Reshaping a nanobody against a glutaredoxin domain-containing protein

The target is a glutaredoxin domain-containing protein from Methanomicrobia: MEIIVYTTKICPNCKKVKEFLAAEGREYEEVDITTAEALTELRMNGVFTLITPVVQIGSDFLTHNDLFTGDDLRKEAIKEMIEKNEAGKEQGI

The starting binder is a 119-residue nanobody: EVQLVESGGGLVQPGGSLRLSCAASGFTFSKTIMSWVRQAPGKGLEWVATINPKGDDTDYVDSVKGRFTISRDNAKKSLYLQMNSLRAEDTAVYYCARYDEERRRLEYRGQGTLVTVSS

In silico complex, binder last:
Amino acid sequence: MEIIVYTTKICPNCKKVKEFLAAEGREYEEVDITTAEALTELRMNGVFTLITPVVQIGSDFLTHNDLFTGDDLRKEAIKEMIEKNEAGKEQGI
Amino acid sequence: EVQLVESGGGLVQPGGSLRLSCAASGFTFSKTIMSWVRQAPGKGLEWVATINPKGDDTDYVDSVKGRFTISRDNAKKSLYLQMNSLRAEDTAVYYCARYDEERRRLEYRGQGTLVTVSS
């Protein structure tokens, strides 16, 4: 299962997401949202915003509005999506 | 059945212009977000532009801003891409794509239309 955090150079909310994932012992890739490759992946998956952060877990995407209430990170939204994607992999076994 | 049929590609010199068209059927075009995507030879897919259902909100990848214009005609169920000041890097197969709200993904189905920019 791959976790990707789409960021910009200066993004305090991206830091909150990265710190949470690290505290959970989860590896993640950090990708600049402004690159053509990142935009293509996001647009192809129906993410039409550039508001960072965006978190990809497997083939699922959590946008800023999914991840935050105001400035507060919705940690359970991330955990639930991780669990959903881990359950999907176990079906293949 | 959803159909997307691209046309208008061809061979053009750098600095030239082309207008791409996409004829759409099998879905409610006037309520659907539409995009152009392209694939250069031996390269991955690249998103180019998106237009909202009404046609008044557009967005472009930085490399084409100011040169390309996406537009639509909902009465004709047609999507367009006006490409000006073409460069060698614009050489690609161009595909018309629709946003599938059920799958939450852009879907392209056509054969595409080849644009070759060469001196």
């Amino acid at each position: 299962m791959e976790i990707i955090v789409y960021t910009t150079k200066i993004c305090p909310n991206c830091k909150k997401v990265k710190e949470f994932l690290a505290a959970e012992g989860r590896e993640y890739e950090e990708v600049d949202i402004t690159t053509a490759e990142a935009l293509t992946e996001l647009r192809m998956n129906g993410v039409f915003t550039l508001i960072t952060p965006v978190v990809q877990i497997g083939s699922d995407f959590l946008t800023h509005n999914d991840l935050f209430t105001g400035d507060d990170l919705r940690k359970e939204a991330i955990k639930e999506m991780i669990e959903k994607n881990e359950a999907g992999k176990e079906q293949g076994i | 059945e959803v159909q997307l049929v691209e046309s208008g590609g061809g061979l053009v010199q750098p600095g030239g212009s082309l207008r791409l068209s996409c004829a759409a059927s099998g879905f409610t075009f006037s309520k659907t977000i539409m995009s152009w995507v392209r694939q250069a030879p031996g390269k991955g897919l690249e998103w180019v532009a998106t237009i909202n259902p009404k046609g008044d909100d557009t967005d472009y990848v930085d490399s084409v801003k100011g040169r390309f214009t996406i537009s639509r005609d909902n009465a004709k169920k047609s999507l367009y891409l006006q490409m000006n000041s073409l460069r060698a890097e614009d050489t690609a197969v161009y595909y018309c794509a629709r946003y599938d709200e059920e799958r939450r993904r852009l879907e392209y189905r056509g054969q595409g239309t080849l644009v070759t920019v060469s001196s």

The site spans a helical stretch of the target, including Thr40, Arg43, Met44 and Asn45, and a loop carrying Gly46 and Phe48. The nanobody meets it with all three binding loops (CDRs) and framework residues Leu45 and Trp47. Numbering runs sequentially along each chain, without an antibody scheme.

All structures and changes in binding here are computed predictions, unconfirmed by measurement. Each trial makes swaps in the best binder so far, called the reference.

1. What happens with asparagine in place of Tyr99 and lysine in place of Arg104? In CDR3, the tyrosine rests against target Gly46 and Phe48, while the arginine grazes Asn45 and Gly46. The modelled interface deteriorates. No reliable pose emerges, though lost aromatic packing may contribute.

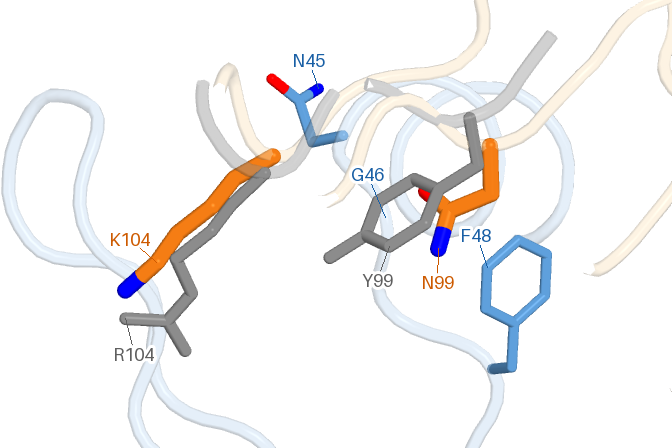
The swaps to Asn99 and Lys104 near target Asn45, Gly46 and Phe48, with old side chains gray, new ones orange and target residues blue. In every panel, a dashed line is a polar contact in that particular model; the text follows the consensus of the predictions, so the two can differ.

2. How about tryptophan in place of Tyr99 and glycine in place of Arg105? The tyrosine lies on the target loop, and the CDR3 arginine hydrogen-bonds to target Asn45. The modelled interface deteriorates sharply, leaving the binder's placement uncertain. Glycine has no side chain to offer that bond, and tryptophan may crowd the loop.

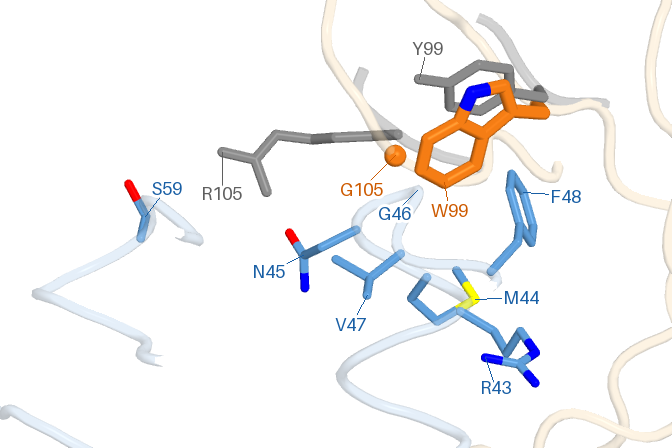
Trp99 and Gly105 overlaid on the reference pose, near target Asn45, Gly46 and Phe48.

3. What comes of methionine in place of Ile33 and isoleucine in place of Leu106? CDR1's Ile33 touches target Phe48; CDR3's Leu106 sits against target Arg43 and Met44, bonding backbone to backbone with the latter. The modelled interface deteriorates, with no dependable pose. Both swaps remain hydrophobic, suggesting that shape matters.

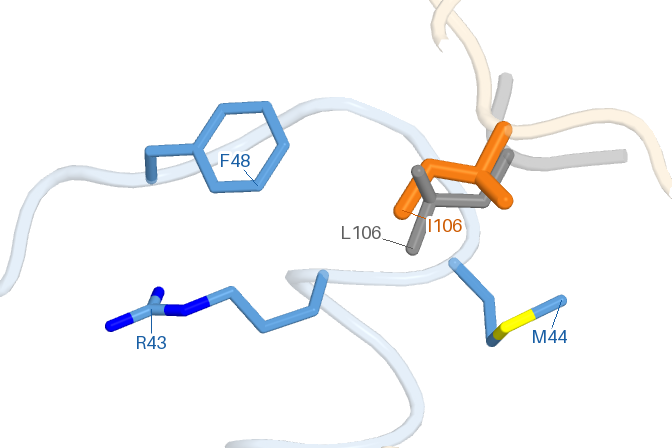
The swap to Ile106, with target Arg43, Met44 and Phe48.

4. How does the binder fare with tyrosine in place of Leu106 and isoleucine in place of Tyr108? Both original CDR3 residues lean on target Met44, and Leu106 also meets Arg43. The modelled interface deteriorates badly. The new contacts are uncertain, but the pair may spoil the fit around Met44.

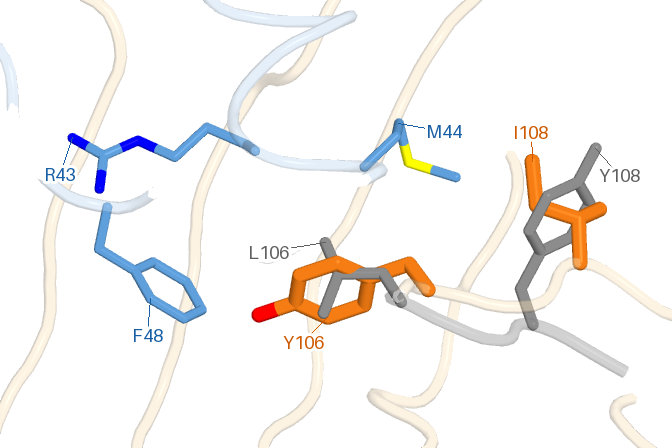
The swaps to Tyr106 and Ile108, with target Arg43, Met44 and Phe48.

5. What about phenylalanine in place of Thr50 and lysine in place of Arg104? CDR2's threonine touches target Phe48, while the arginine skims Asn45 and Gly46. The modelled interface improves, and both swaps enter the reference. Phe50 reaches target Arg43 as well as Phe48, whereas Lys104 stays peripheral. The ring is the likelier contributor, since aromatic faces suit both arginine and other rings, but its effect is not isolated.

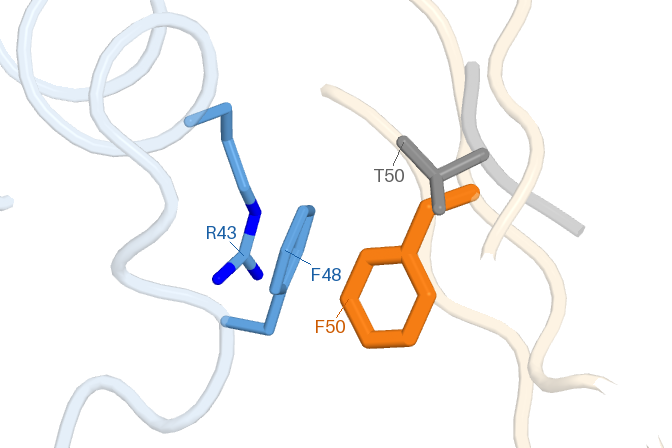
The swap to Phe50, with target Arg43 and Phe48.

6. What follows from threonine in place of Phe50 and glutamate in place of Tyr99? Both rings contact target Phe48, with Phe50 also on Arg43 and Tyr99 on Gly46. The modelled interface deteriorates steeply, and no convincing pose appears. Removing two rings while putting a charge near hydrophobic Phe48 is plausibly costly.

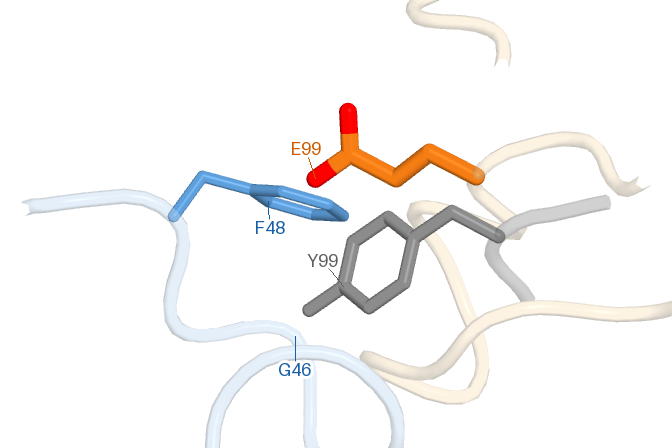
The swap to Glu99, with target Gly46 and Phe48.

7. Does anything change with threonine in place of Ser35 and isoleucine in place of Leu106? CDR1's serine has no lasting contact; the leucine meets target Arg43 and Met44. The modelled interface deteriorates greatly, with no trustworthy pose. Both newcomers branch close to the backbone, which may be awkward in this combination.

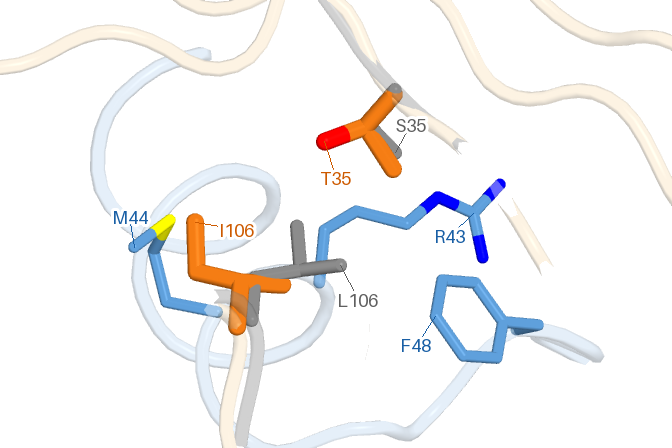
Thr35 and Ile106 overlaid on the reference pose, near target Arg43, Met44 and Phe48.

8. What do arginine in place of Ser35 and lysine in place of Arg105 bring? The serine makes no consistent contact, while Arg105 bonds to target Asn45. The modelled interface deteriorates severely. The pose is unresolved, but a long, charged residue at 35 may be hard to bury, and lysine may miss the bond.

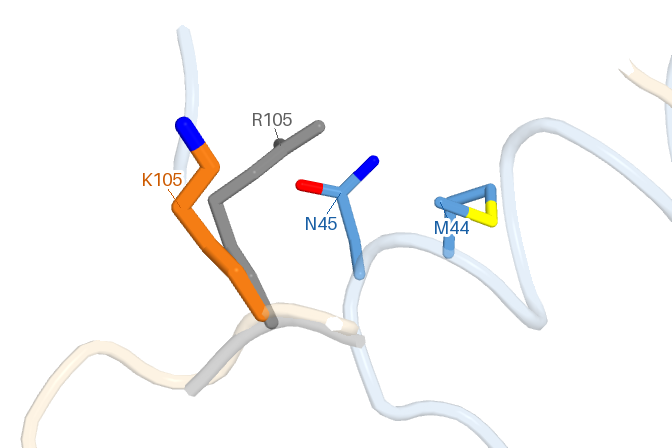
Lys105 overlaid on the reference pose, near target Met44 and Asn45.

9. And asparagine in place of Tyr99, with threonine in place of Leu106? The tyrosine covers target Gly46 and Phe48, the leucine Arg43 and Met44. The modelled interface improves, making this the reference. Asn99 still touches Phe48. Thr106 keeps the packing and backbone bond with Met44 and adds a hydrogen bond to Arg43's backbone, while binder Val61 gains target Ala36. The added bond may help; Asn99 also appears in trial 1, so its value may depend on its neighbours.

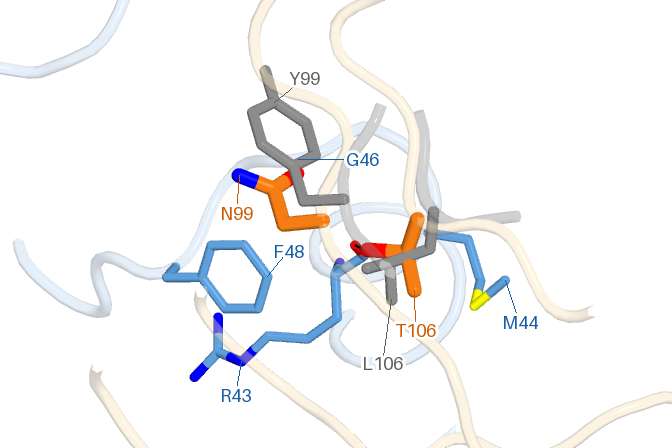
The swaps to Thr106 and Asn99, with target Arg43, Met44, Gly46 and Phe48.

10. What results from leucine in place of Ile33 and methionine in place of Phe50? Both existing residues contact target Phe48, and Phe50 also meets Arg43. The modelled interface deteriorates. Both replacements still reach Phe48, but position 50 loses Arg43, suggesting that a flat ring bridges the two better than a flexible chain.

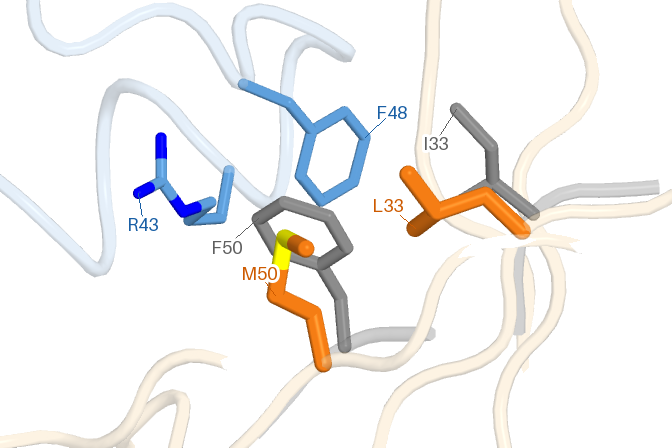
The swaps to Met50 and Leu33, with target Arg43 and Phe48.

11. How do valine in place of Ser35, isoleucine in place of Thr106 and leucine in place of Tyr108 fare? Ser35 now brushes target Phe48, Thr106 bonds to Arg43 and Met44, and Tyr108 rests on Met44. The modelled interface deteriorates. Val35 settles against Phe48, but Ile106 lacks the Arg43 bond, and binder positions 108 and 45 lose Met44. Those losses probably outweigh the gain.

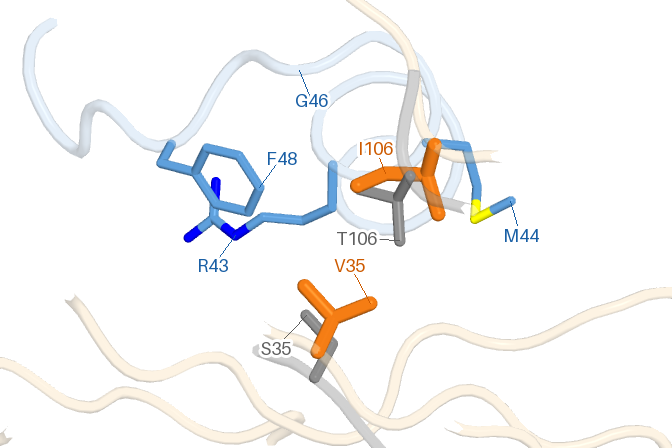
The swaps to Ile106 and Val35, with target Arg43, Met44, Gly46 and Phe48.

12. What is the effect of lysine in place of Asp59 and isoleucine in place of Asn99? CDR2's aspartate forms a salt bridge with target Arg43, and the asparagine touches Phe48. The modelled interface deteriorates sharply, with no reliable placement. Turning attraction to Arg43 into repulsion is a likely cause, though Ile99 may contribute.

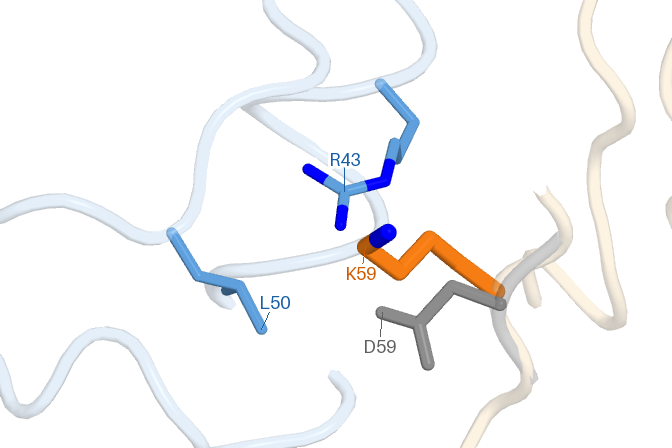
Lys59 overlaid on the reference pose, near target Arg43 and Leu50.

13. What about glutamate in place of Ser35, tyrosine in place of Arg105 and asparagine in place of Tyr108? Ser35 grazes target Phe48, Arg105 now only skims Met44 through Gly46, and Tyr108 lies against Met44. The modelled interface deteriorates heavily. No clear pose emerges, but polar groups may suit Phe48 and Met44 poorly.

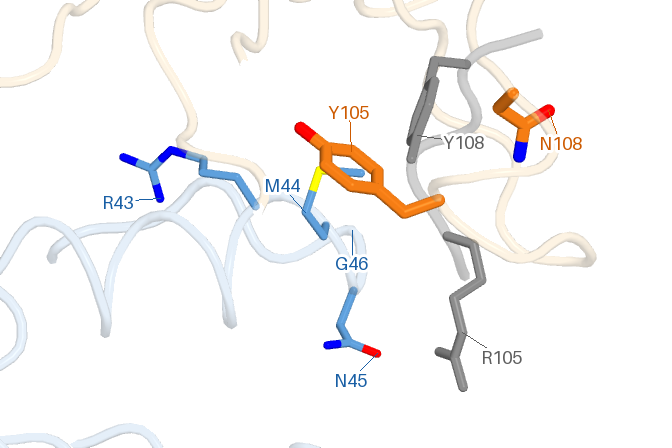
Tyr105 and Asn108 overlaid on the reference pose, near target Arg43 through Gly46.

14. Where do tyrosine in place of Lys54 and methionine in place of Tyr108 lead? CDR2's lysine has no persistent contact, while Tyr108 meets target Met44. The modelled interface holds roughly level, and the reference stays. Neither new residue steadily engages the target. Binder Val37 takes over from Leu45 against Met44, perhaps offsetting the lost packing.

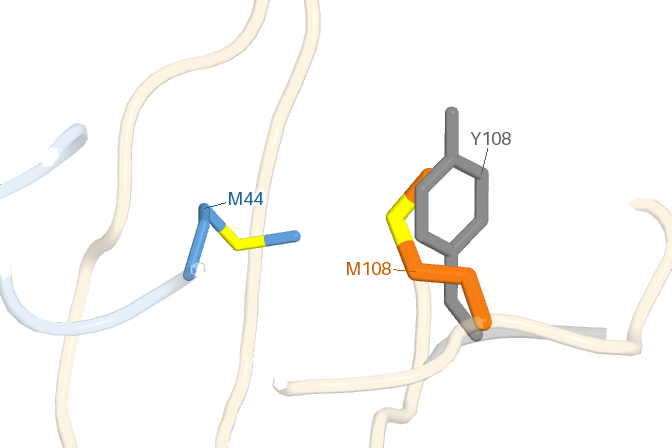
The swap to Met108, with target Met44.

15. What happens with leucine in place of Ser35, glutamate in place of Asn52 and methionine in place of Tyr108? Ser35 brushes target Phe48, CDR2's Asn52 has no regular contact, and Tyr108 touches Met44. The modelled interface improves, and all three swaps carry forward. Leu35 nestles against Phe48, Glu52 remains unengaged, and Met108 grazes Met44, where binder Val37 again replaces Leu45. Given the level result with Met108 in trial 14, leucine's hydrophobic packing seems the likeliest explanation, though Glu52 could contribute.

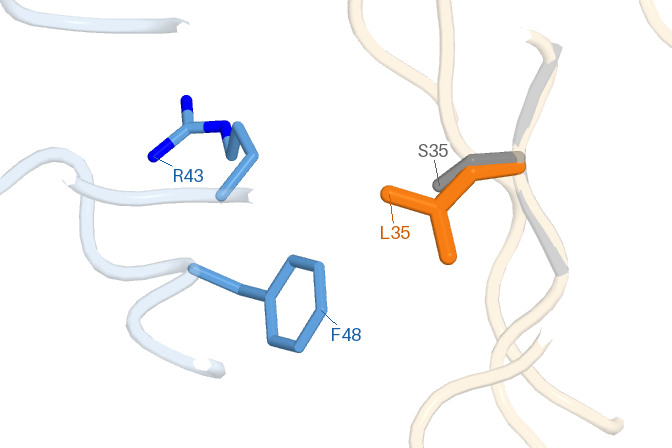
The swap to Leu35, with target Arg43 and Phe48.

16. How about aspartate in place of Arg105 and tryptophan in place of Met108? Both current residues lightly touch target Met44, the arginine also Asn45 and Gly46. The modelled interface deteriorates greatly. Asp105 keeps those glancing contacts and Trp108 presses against Met44, so contacts do not explain the result; the charge reversal may matter.

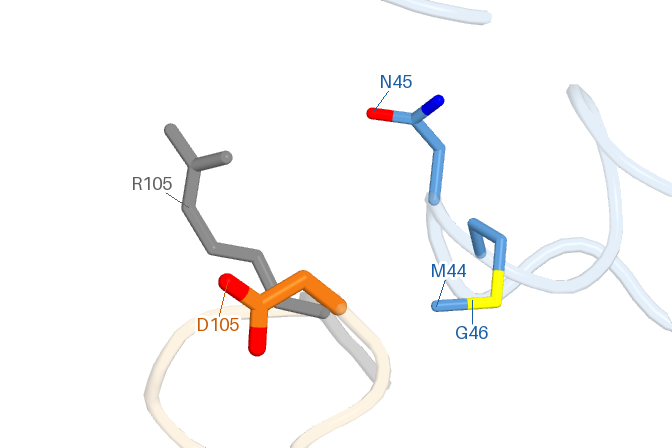
The swap to Asp105, with target Met44, Asn45 and Gly46.

The best design comes from trial 15 and carries Leu35, Phe50, Glu52, Asn99, Lys104, Thr106 and Met108. Its modelled interface improves greatly on the start, though it is predicted with only moderate confidence: EVQLVESGGGLVQPGGSLRLSCAASGFTFSKTIMLWVRQAPGKGLEWVAFIEPKGDDTDYVDSVKGRFTISRDNAKKSLYLQMNSLRAEDTAVYYCARNDEERKRTEMRGQGTLVTVSS

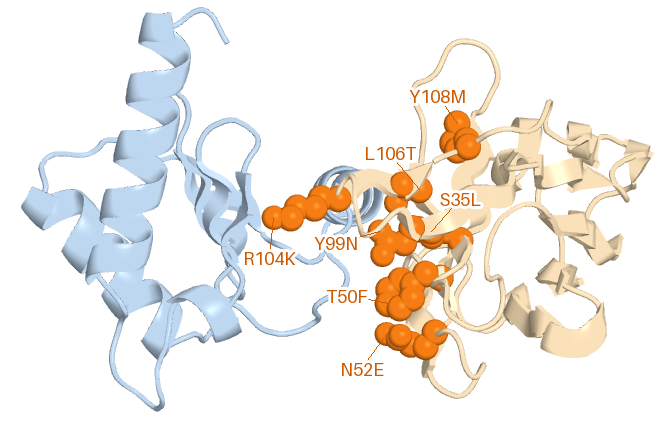
The final complex, with the target pale blue, the binder pale orange and side chains that differ from the start as orange spheres.

The predictions favor surrounding target Phe48 with hydrophobic side chains at binder positions 33 and 35 and an aromatic ring at 50, with asparagine accepted at 99 in that setting. Target Arg43 is best served by the same ring, a negative charge at 59 and a small hydrogen-bonding residue, threonine, at 106, which also holds target Met44. The framework adds hydrophobic support: Val37 meets target Met44, Val61 meets Ala36, and Trp47 lies across Leu39, Thr40 and Arg43, with a backbone hydrogen bond to Thr40.

The predictions disfavor designs with a charge at binder position 35, lysine at 59, tryptophan, glutamate or isoleucine at 99, isoleucine or tyrosine at 106, or any tested replacement of Arg105. Because every swap comes with others, these warnings apply most firmly to the combinations tried.